Scientist: Which surface of probable prefoldin subunit 6 does this minibinder cover?

The target sequence is MAEGLQKRFQTEVDKFRELQKEIDKLLRSRQQLEAQLTENNIVKEELERLEPPIKVFKLIGPALVRQEVAEAVQTVSKRIDFITGEMKRVEGLLHDYESKQEALKETLSKLQQQFQQAQVKAAIKA

The starting binder is SMTLEEYVIEKIEEIAKEVKDPRELKREIRKFLEEVKEKAGKDSYPELLYVDEDKGEFFVALNAKDDVEDVLN

Computed backbone of the complex, before any changes:
Amino acid sequence: MAEGLQKRFQTEVDKFRELQKEIDKLLRSRQQLEAQLTENNIVKEELERLEPPIKVFKLIGPALVRQEVAEAVQTVSKRIDFITGEMKRVEGLLHDYESKQEALKETLSKLQQQFQQAQVKAAIKA
Amino acid sequence: SMTLEEYVIEKIEEIAKEVKDPRELKREIRKFLEEVKEKAGKDSYPELLYVDEDKGEFFVALNAKDDVEDVLN
Repeated sequence: MAEGLQKRFQTEVDKFRELQKEIDKLLRSRQQLEAQLTENNIVKEELERLEPPIKVFKLIGPALVRQEVAEAVQTVSKRIDFITGEMKRVEGLLHDYESKQEALKETLSKLQQQFQQAQVKAAIKA
Repeated sequence: SMTLEEYVIEKIEEIAKEVKDPRELKREIRKFLEEVKEKAGKDSYPELLYVDEDKGEFFVALNAKDDVEDVLN
């Protein structure tokens, strides 16, 4: 019997499960970043549409401080840039981990086929 | 008479003195501004423009010309 094949198969299944956990974490992070990006883009569009006499105030500690619209847009734009950079990092990691997981699928399929061939061989010999 | 701008600023500053947790602060300010908008109508300001939840950074856009009596009565 292919006892070594069973052990190898279980080892690769364990690797697949661990990688899936990491992929799930990255997918959740991407979802959060996408929501933040959408919200901040809406905020930027709202700020850019403001016309007099509408004023903008920023909450700093317990005080609302008058702020020029251009300064508010700059603040939101900097946050959008930060979120975009974080999304690029997460997408890169996802690409790498999903590629590794696809390679594991191929390995698992190959091991399962080898196990089936060993079982047929054993049955013929008995 | 007090303007809507003065009223909203005063109330937000009162909330910010009492509520220190940024997520709770966001919730309380949003609740207050929704109440103001309900009385002032859907096309009225004020508007809450949330930027950074972790830092508690908000922008509020206000129309300076409305009287609070005209809006809240």

Colleague: It covers a pair of strands and the helices beside them, pairing one of its own strands with the target's. Every structure and verdict on binding here is computed, not measured.

Scientist: Each step alters the parent sequence, the best binder so far. Binder Glu13 rests on target Ala63 and hydrogen-bonds to the backbone of Leu64. Does E13V make a better binder?

Colleague: No, predicted binding is about the same, so the parent stays. Valine only grazes target Pro62, but new contacts, binder Ile12 with target Leu59 and binder Tyr50 with target Glu39, may compensate.

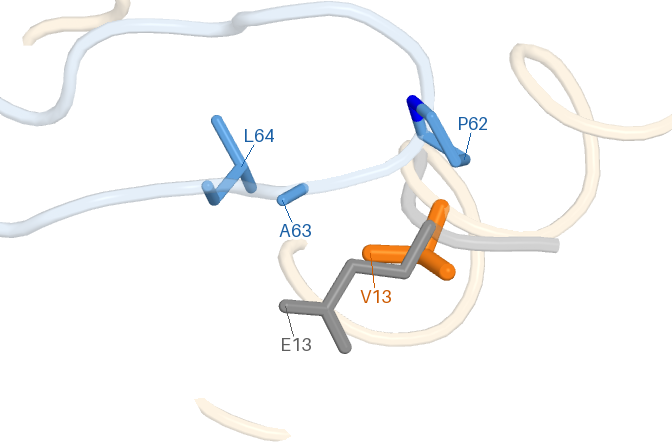
E13V, with the old side chain gray, the new one orange, and target Pro62, Ala63 and Leu64 blue. Throughout, dashed lines are the polar contacts of just the one model drawn; the text follows the consensus of the predictions, so the two can differ.

Scientist: Binder Ala61 touches target Leu50. I need something at least as good as the parent. Does A61G clear that bar?

Colleague: Yes, it is predicted to match the parent, which stays. Glycine just brushes target Lys55, while binder Asn63 gains contact with target Pro53, perhaps offsetting the lost methyl group.

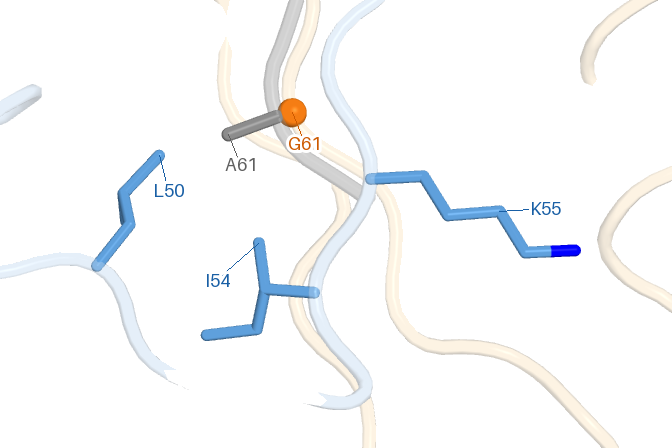
A61G beside target Leu50, Ile54 and Lys55.

Scientist: Binder Ala16 meets target Leu59 and Pro62, binder Ala64 has no steady partner, and binder Lys65 touches target Pro53. If I introduce A16M, A64I and K65R, does binding go down?

Colleague: Yes, predicted binding drops. Met16 keeps alanine's partners, but neither Ile64 nor Arg65 holds a contact, and binder Glu57 stops packing against target Lys58. This step cannot apportion the blame.

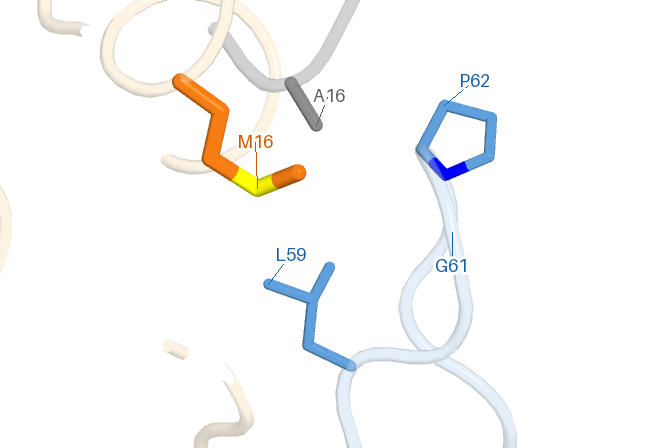
A16M beside target Leu59, Gly61 and Pro62.

Scientist: Binder Val60 pairs backbones with target Phe57. Which way does V60E shift affinity?

Colleague: Sharply downward, by prediction. No reliable bound arrangement emerges. Burying a charge near hydrophobic target Phe57 and Leu64 probably disrupts the strand pairing.

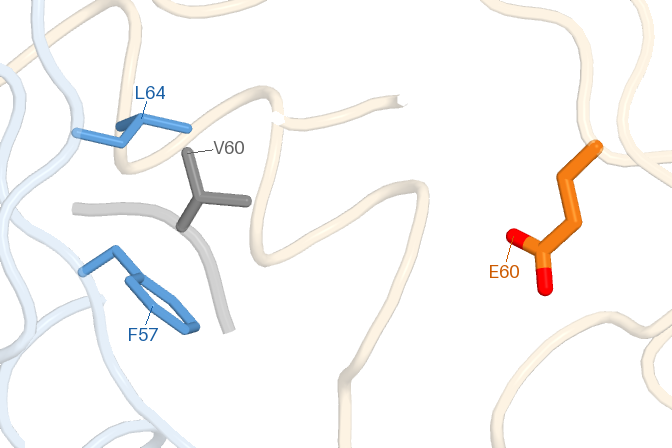
V60E laid onto the parent's pose, beside target Phe57 and Leu64.

Scientist: Binder Ile9 nestles against target Phe57 and Leu64. Should I consider I9L a downgrade?

Colleague: No, the prediction is a lateral move, and it isn't kept. Leucine has the same partners, suggesting either hydrophobic shape fits.

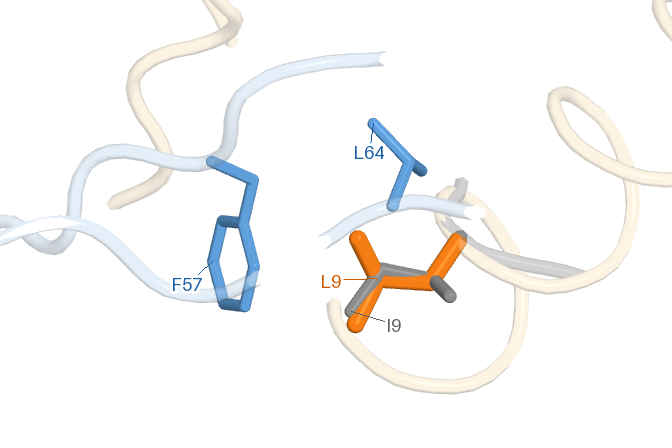
I9L beside target Phe57 and Leu64.

Scientist: Binder Phe59 sits among target Val56, Lys58, Ala72 and Thr75. Does F59W improve the binder?

Colleague: No, modelled binding is much the same, so phenylalanine stays. Tryptophan adds contact with target Val76 and a hydrogen bond to Gln67, but binder Val51 and Asp52 loosen their hold on target Arg79. These changes may cancel.

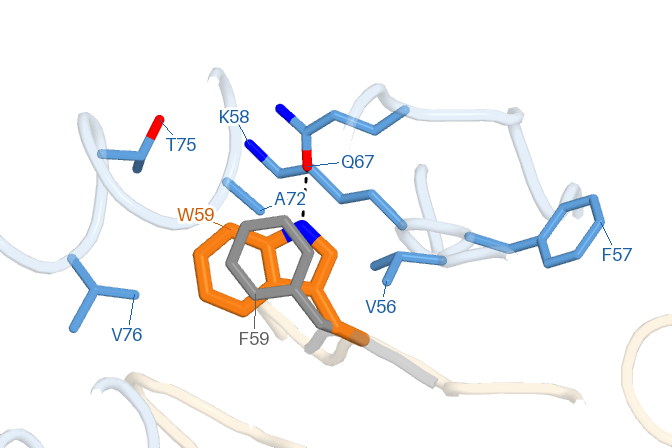
F59W among target Val56, Lys58, Gln67, Ala72, Thr75 and Val76.

Scientist: Binder Ala16 touches target Leu59 and Pro62, and binder Asp52 salt-bridges target Arg79. Binder Leu62 pairs with target Lys55 and leans on Phe57. Is a variant with A16H, D52K and L62Q at least as good as the parent?

Colleague: No, it is predicted to fall far short, and cannot be placed confidently on the target. Crowding at 16, charge repulsion at 52 and lost hydrophobic packing at 62 could each contribute.

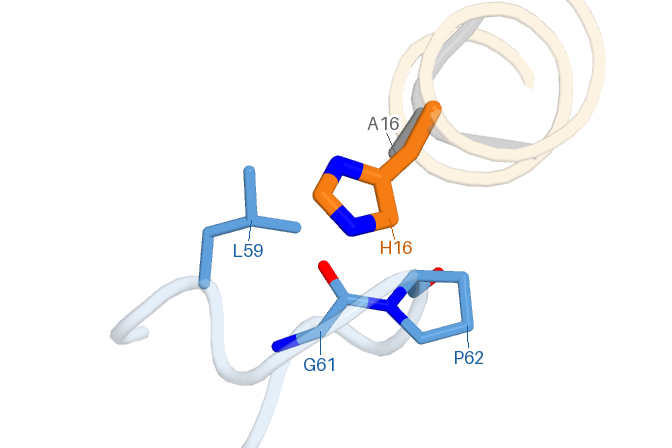
A16H laid onto the parent's pose, beside target Leu59, Gly61 and Pro62.

Scientist: Binder Glu13 reaches the backbone of target Leu64. If I introduce E13D, does binding go down?

Colleague: Yes, it is expected to drop. Aspartate only skims target Pro62, Ala63 and Leu64, and binder Ala16 loses target Leu59. Valine gives up the hydrogen bond without penalty, so the cost may be a charge left unsatisfied on a shorter side chain.

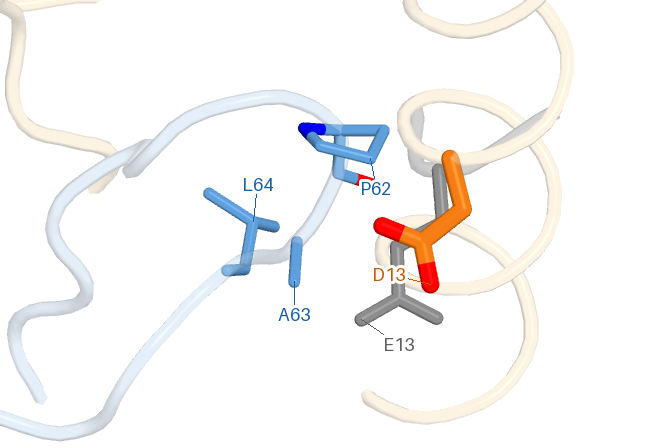
E13D beside target Pro62, Ala63 and Leu64.

Scientist: Which way does A16M alone shift affinity, replacing the alanine against target Leu59 and Pro62?

Colleague: Downward, the prediction says. Methionine keeps those partners, but binder Val51 switches its backbone hydrogen bond from target Arg79 to Asn40, and binder Lys55 approaches the like-charged target Arg79. Extra bulk may nudge the whole binder aside.

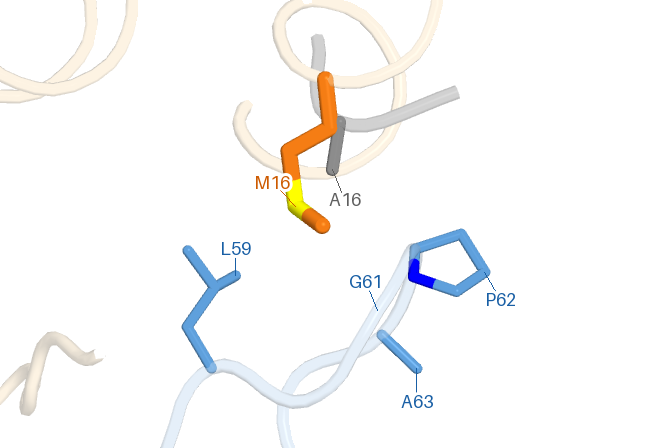
A16M beside target Leu59, Gly61, Pro62 and Ala63.

Scientist: Binder Ile12 touches target Leu64, binder Lys17 grazes target Pro62, and binder Glu47 has no steady partner. Are I12V, K17R and E47K together a downgrade?

Colleague: No, a predicted upgrade, and this becomes the parent sequence. Val12 and Arg17 keep the old contacts, while Lys47 salt-bridges target Glu46. Binder Val60 gains target Leu64 and binder Ala64 pairs backbones with target Pro53, though binder Glu57 loses its salt bridge to target Lys58. The charge reversal plausibly helps, but it isn't isolated.

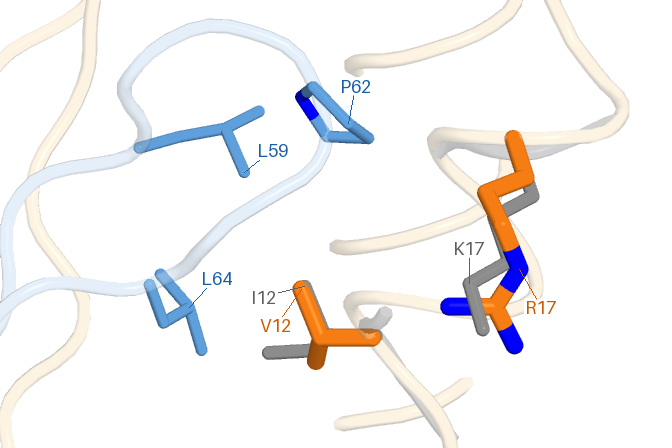
I12V and K17R beside target Leu59, Pro62 and Leu64.

Scientist: Binder Tyr50 hardly reaches target Asn40 and Val43. Does Y50P make a better binder?

Colleague: Yes, by prediction, and it becomes the parent. Proline rests on target Glu39, which now salt-bridges binder Lys26. Binder Leu49 gains target Val43, and binder Val51 hydrogen-bonds to target Arg79 again. A compact, rigid residue may let this strand settle against the helices.

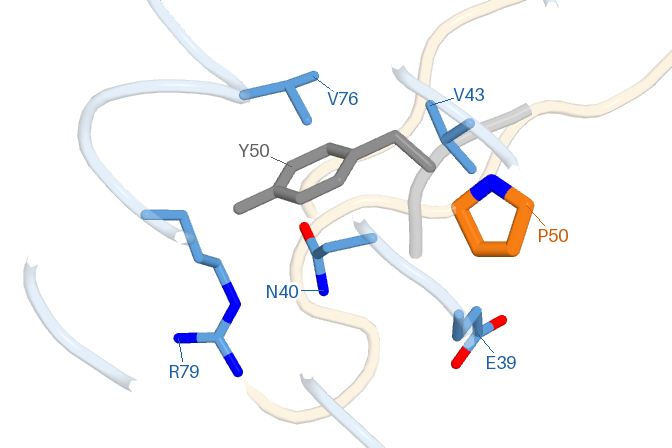
Y50P beside target Glu39, Asn40, Val43, Val76 and Arg79.

Scientist: Binder Ile29 grazes target Leu59, which binder Phe58 both pairs with and packs against. Binder Lys47 bridges to target Glu46. Does combining I29M, K47E and F58W at least match the parent?

Colleague: No, computed binding falls far short. Trp58 keeps the contacts, but Met29 and Glu47 have no steady ones, and binder Val60 loses target Leu64. Removing the salt bridge may hurt, as may the larger ring.

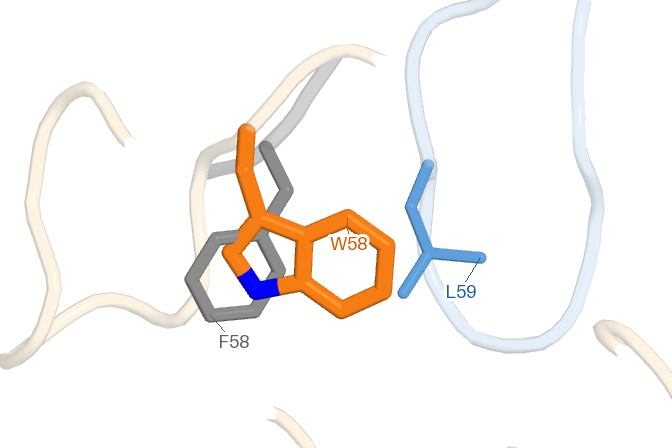
F58W beside target Leu59.

Scientist: Binder Ala16 meets target Leu59 and Pro62, while binder Asn63 and Lys65 touch target Ile54 and Pro53, respectively. With A16E, N63M and K65E, does binding go down?

Colleague: Yes, modelled binding drops. Glu16 keeps alanine's partners and Met63 adds target Pro53, but Glu65 merely brushes target Lys55. Binder Lys26 loses its salt bridge and binder Ala64 its backbone pairing, which may outweigh the added packing.

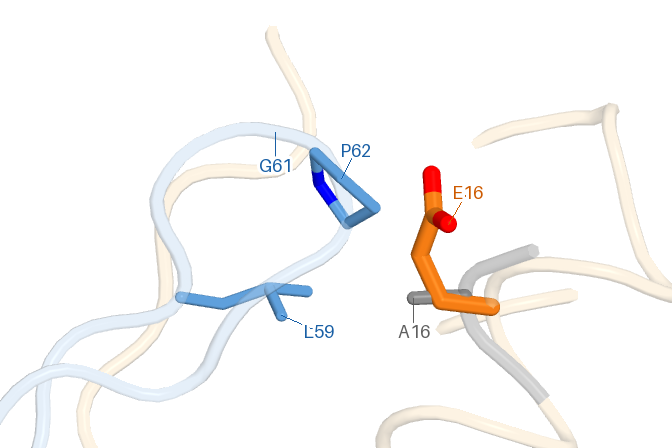
A16E beside target Leu59, Gly61 and Pro62.

Scientist: Binder Val12 and Val60 touch target Leu64, with Val60 also pairing with target Phe57. Binder Tyr45 covers target Leu50 and Ile54. Which way do V12M, Y45I and V60L shift affinity?

Colleague: Predicted affinity falls steeply. Met12 and Leu60 retain their contacts, but Ile45 has no steady partner. Losing the aromatic cover could matter, as could crowding around target Leu64.

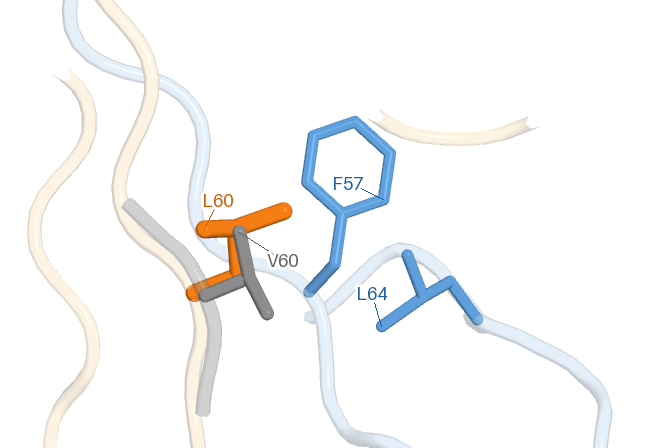
V60L beside target Phe57 and Leu64.

Scientist: Binder Leu62 pairs with target Lys55 and leans on Phe57. Should L62F count as a downgrade?

Colleague: Yes, a predicted downgrade. Phenylalanine makes the same contacts, so they don't explain the loss.

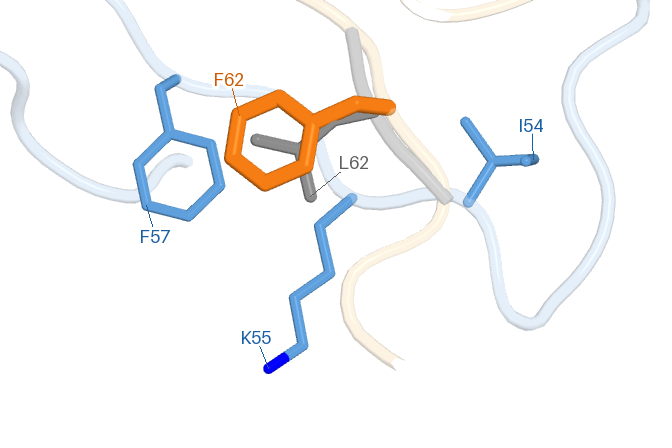
L62F beside target Ile54, Lys55 and Phe57.

Scientist: Binder Ala16 and Phe58 both touch target Leu59, and binder Val60 meets target Phe57 and Leu64. Do A16F, F58V and V60Y make a better binder?

Colleague: No, the prediction is a far worse one, with no dependable bound structure. Large rings at 16 and 60 may obstruct strand pairing, though the substitutions can't be separated.

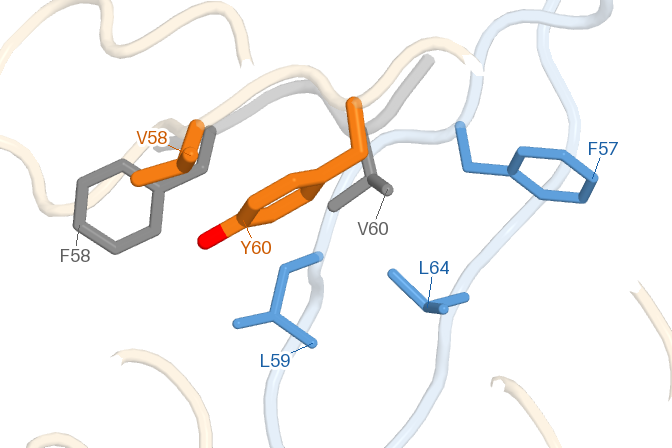
V60Y and F58V laid onto the parent's pose, beside target Phe57, Leu59 and Leu64.

Scientist: Binder Pro50 rests on target Glu39. Does P50R clear the parent's bar?

Colleague: No, it is expected to fall far short. Arginine salt-bridges target Glu39, but binder Lys26 loses that partner, and binder Val51 loses its hydrogen bond to target Arg79. The new bridge seems only to replace an old one, while sacrificing proline's compact fit.

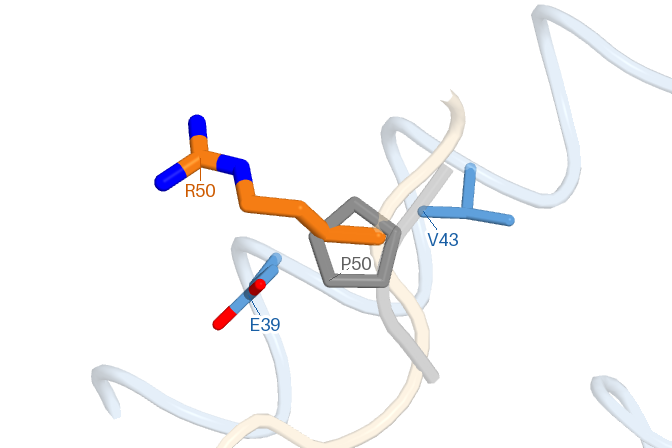
P50R beside target Glu39 and Val43.

Scientist: Binder Glu13 contacts target Ala63 and Leu64, binder Leu49 lies against target Val43, Glu46 and Leu47, and binder Lys65 touches target Pro53. If I introduce E13M, L49N and K65V, does binding go down?

Colleague: Yes, predicted binding drops. Met13 touches target Leu64 without the hydrogen bond, Asn49 hydrogen-bonds to target Glu46 but loses Leu47, and Val65 holds no contact. Reduced hydrophobic packing at 49 is one possible cause.

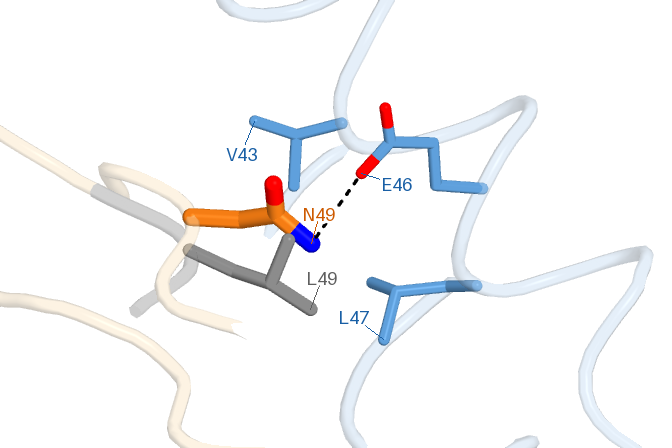
L49N beside target Val43, Glu46 and Leu47.

Scientist: Which design comes out best?

Colleague: The one carrying I12V, K17R, E47K and Y50P, predicted to bind far better than the start.

Its sequence is SMTLEEYVIEKVEEIAREVKDPRELKREIRKFLEEVKEKAGKDSYPKLLPVDEDKGEFFVALNAKDDVEDVLN

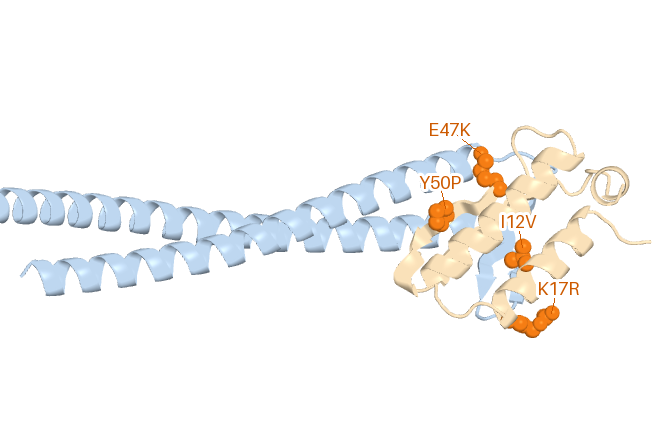
The final complex, target pale blue and binder pale orange, with side chains that differ from the start as orange spheres.

Scientist: So what does this target want from a binder?

Colleague: The predictions favor a strand whose residues 58, 60, 62 and 64 pair backbones with target Leu59, Phe57, Lys55 and Pro53. Hydrophobic side chains flank it. Binder Ile9, Val12, Val60 and Leu62 cover the patch around target Phe57 and Leu64, while binder Tyr45, Leu49 and an aromatic at 59 reach the target's helices.

They also favor a small residue at binder position 16, proline at 50, and complementary charges: binder Lys26, Lys47 and Asp52 opposite target Glu39, Glu46 and Arg79, though none of these bridges is tested alone.

In the binder, they disfavor glutamate at 60, bulk at 16, aspartate at 13, phenylalanine at 62 and arginine at 50. An added contact seems to offer little when it displaces others.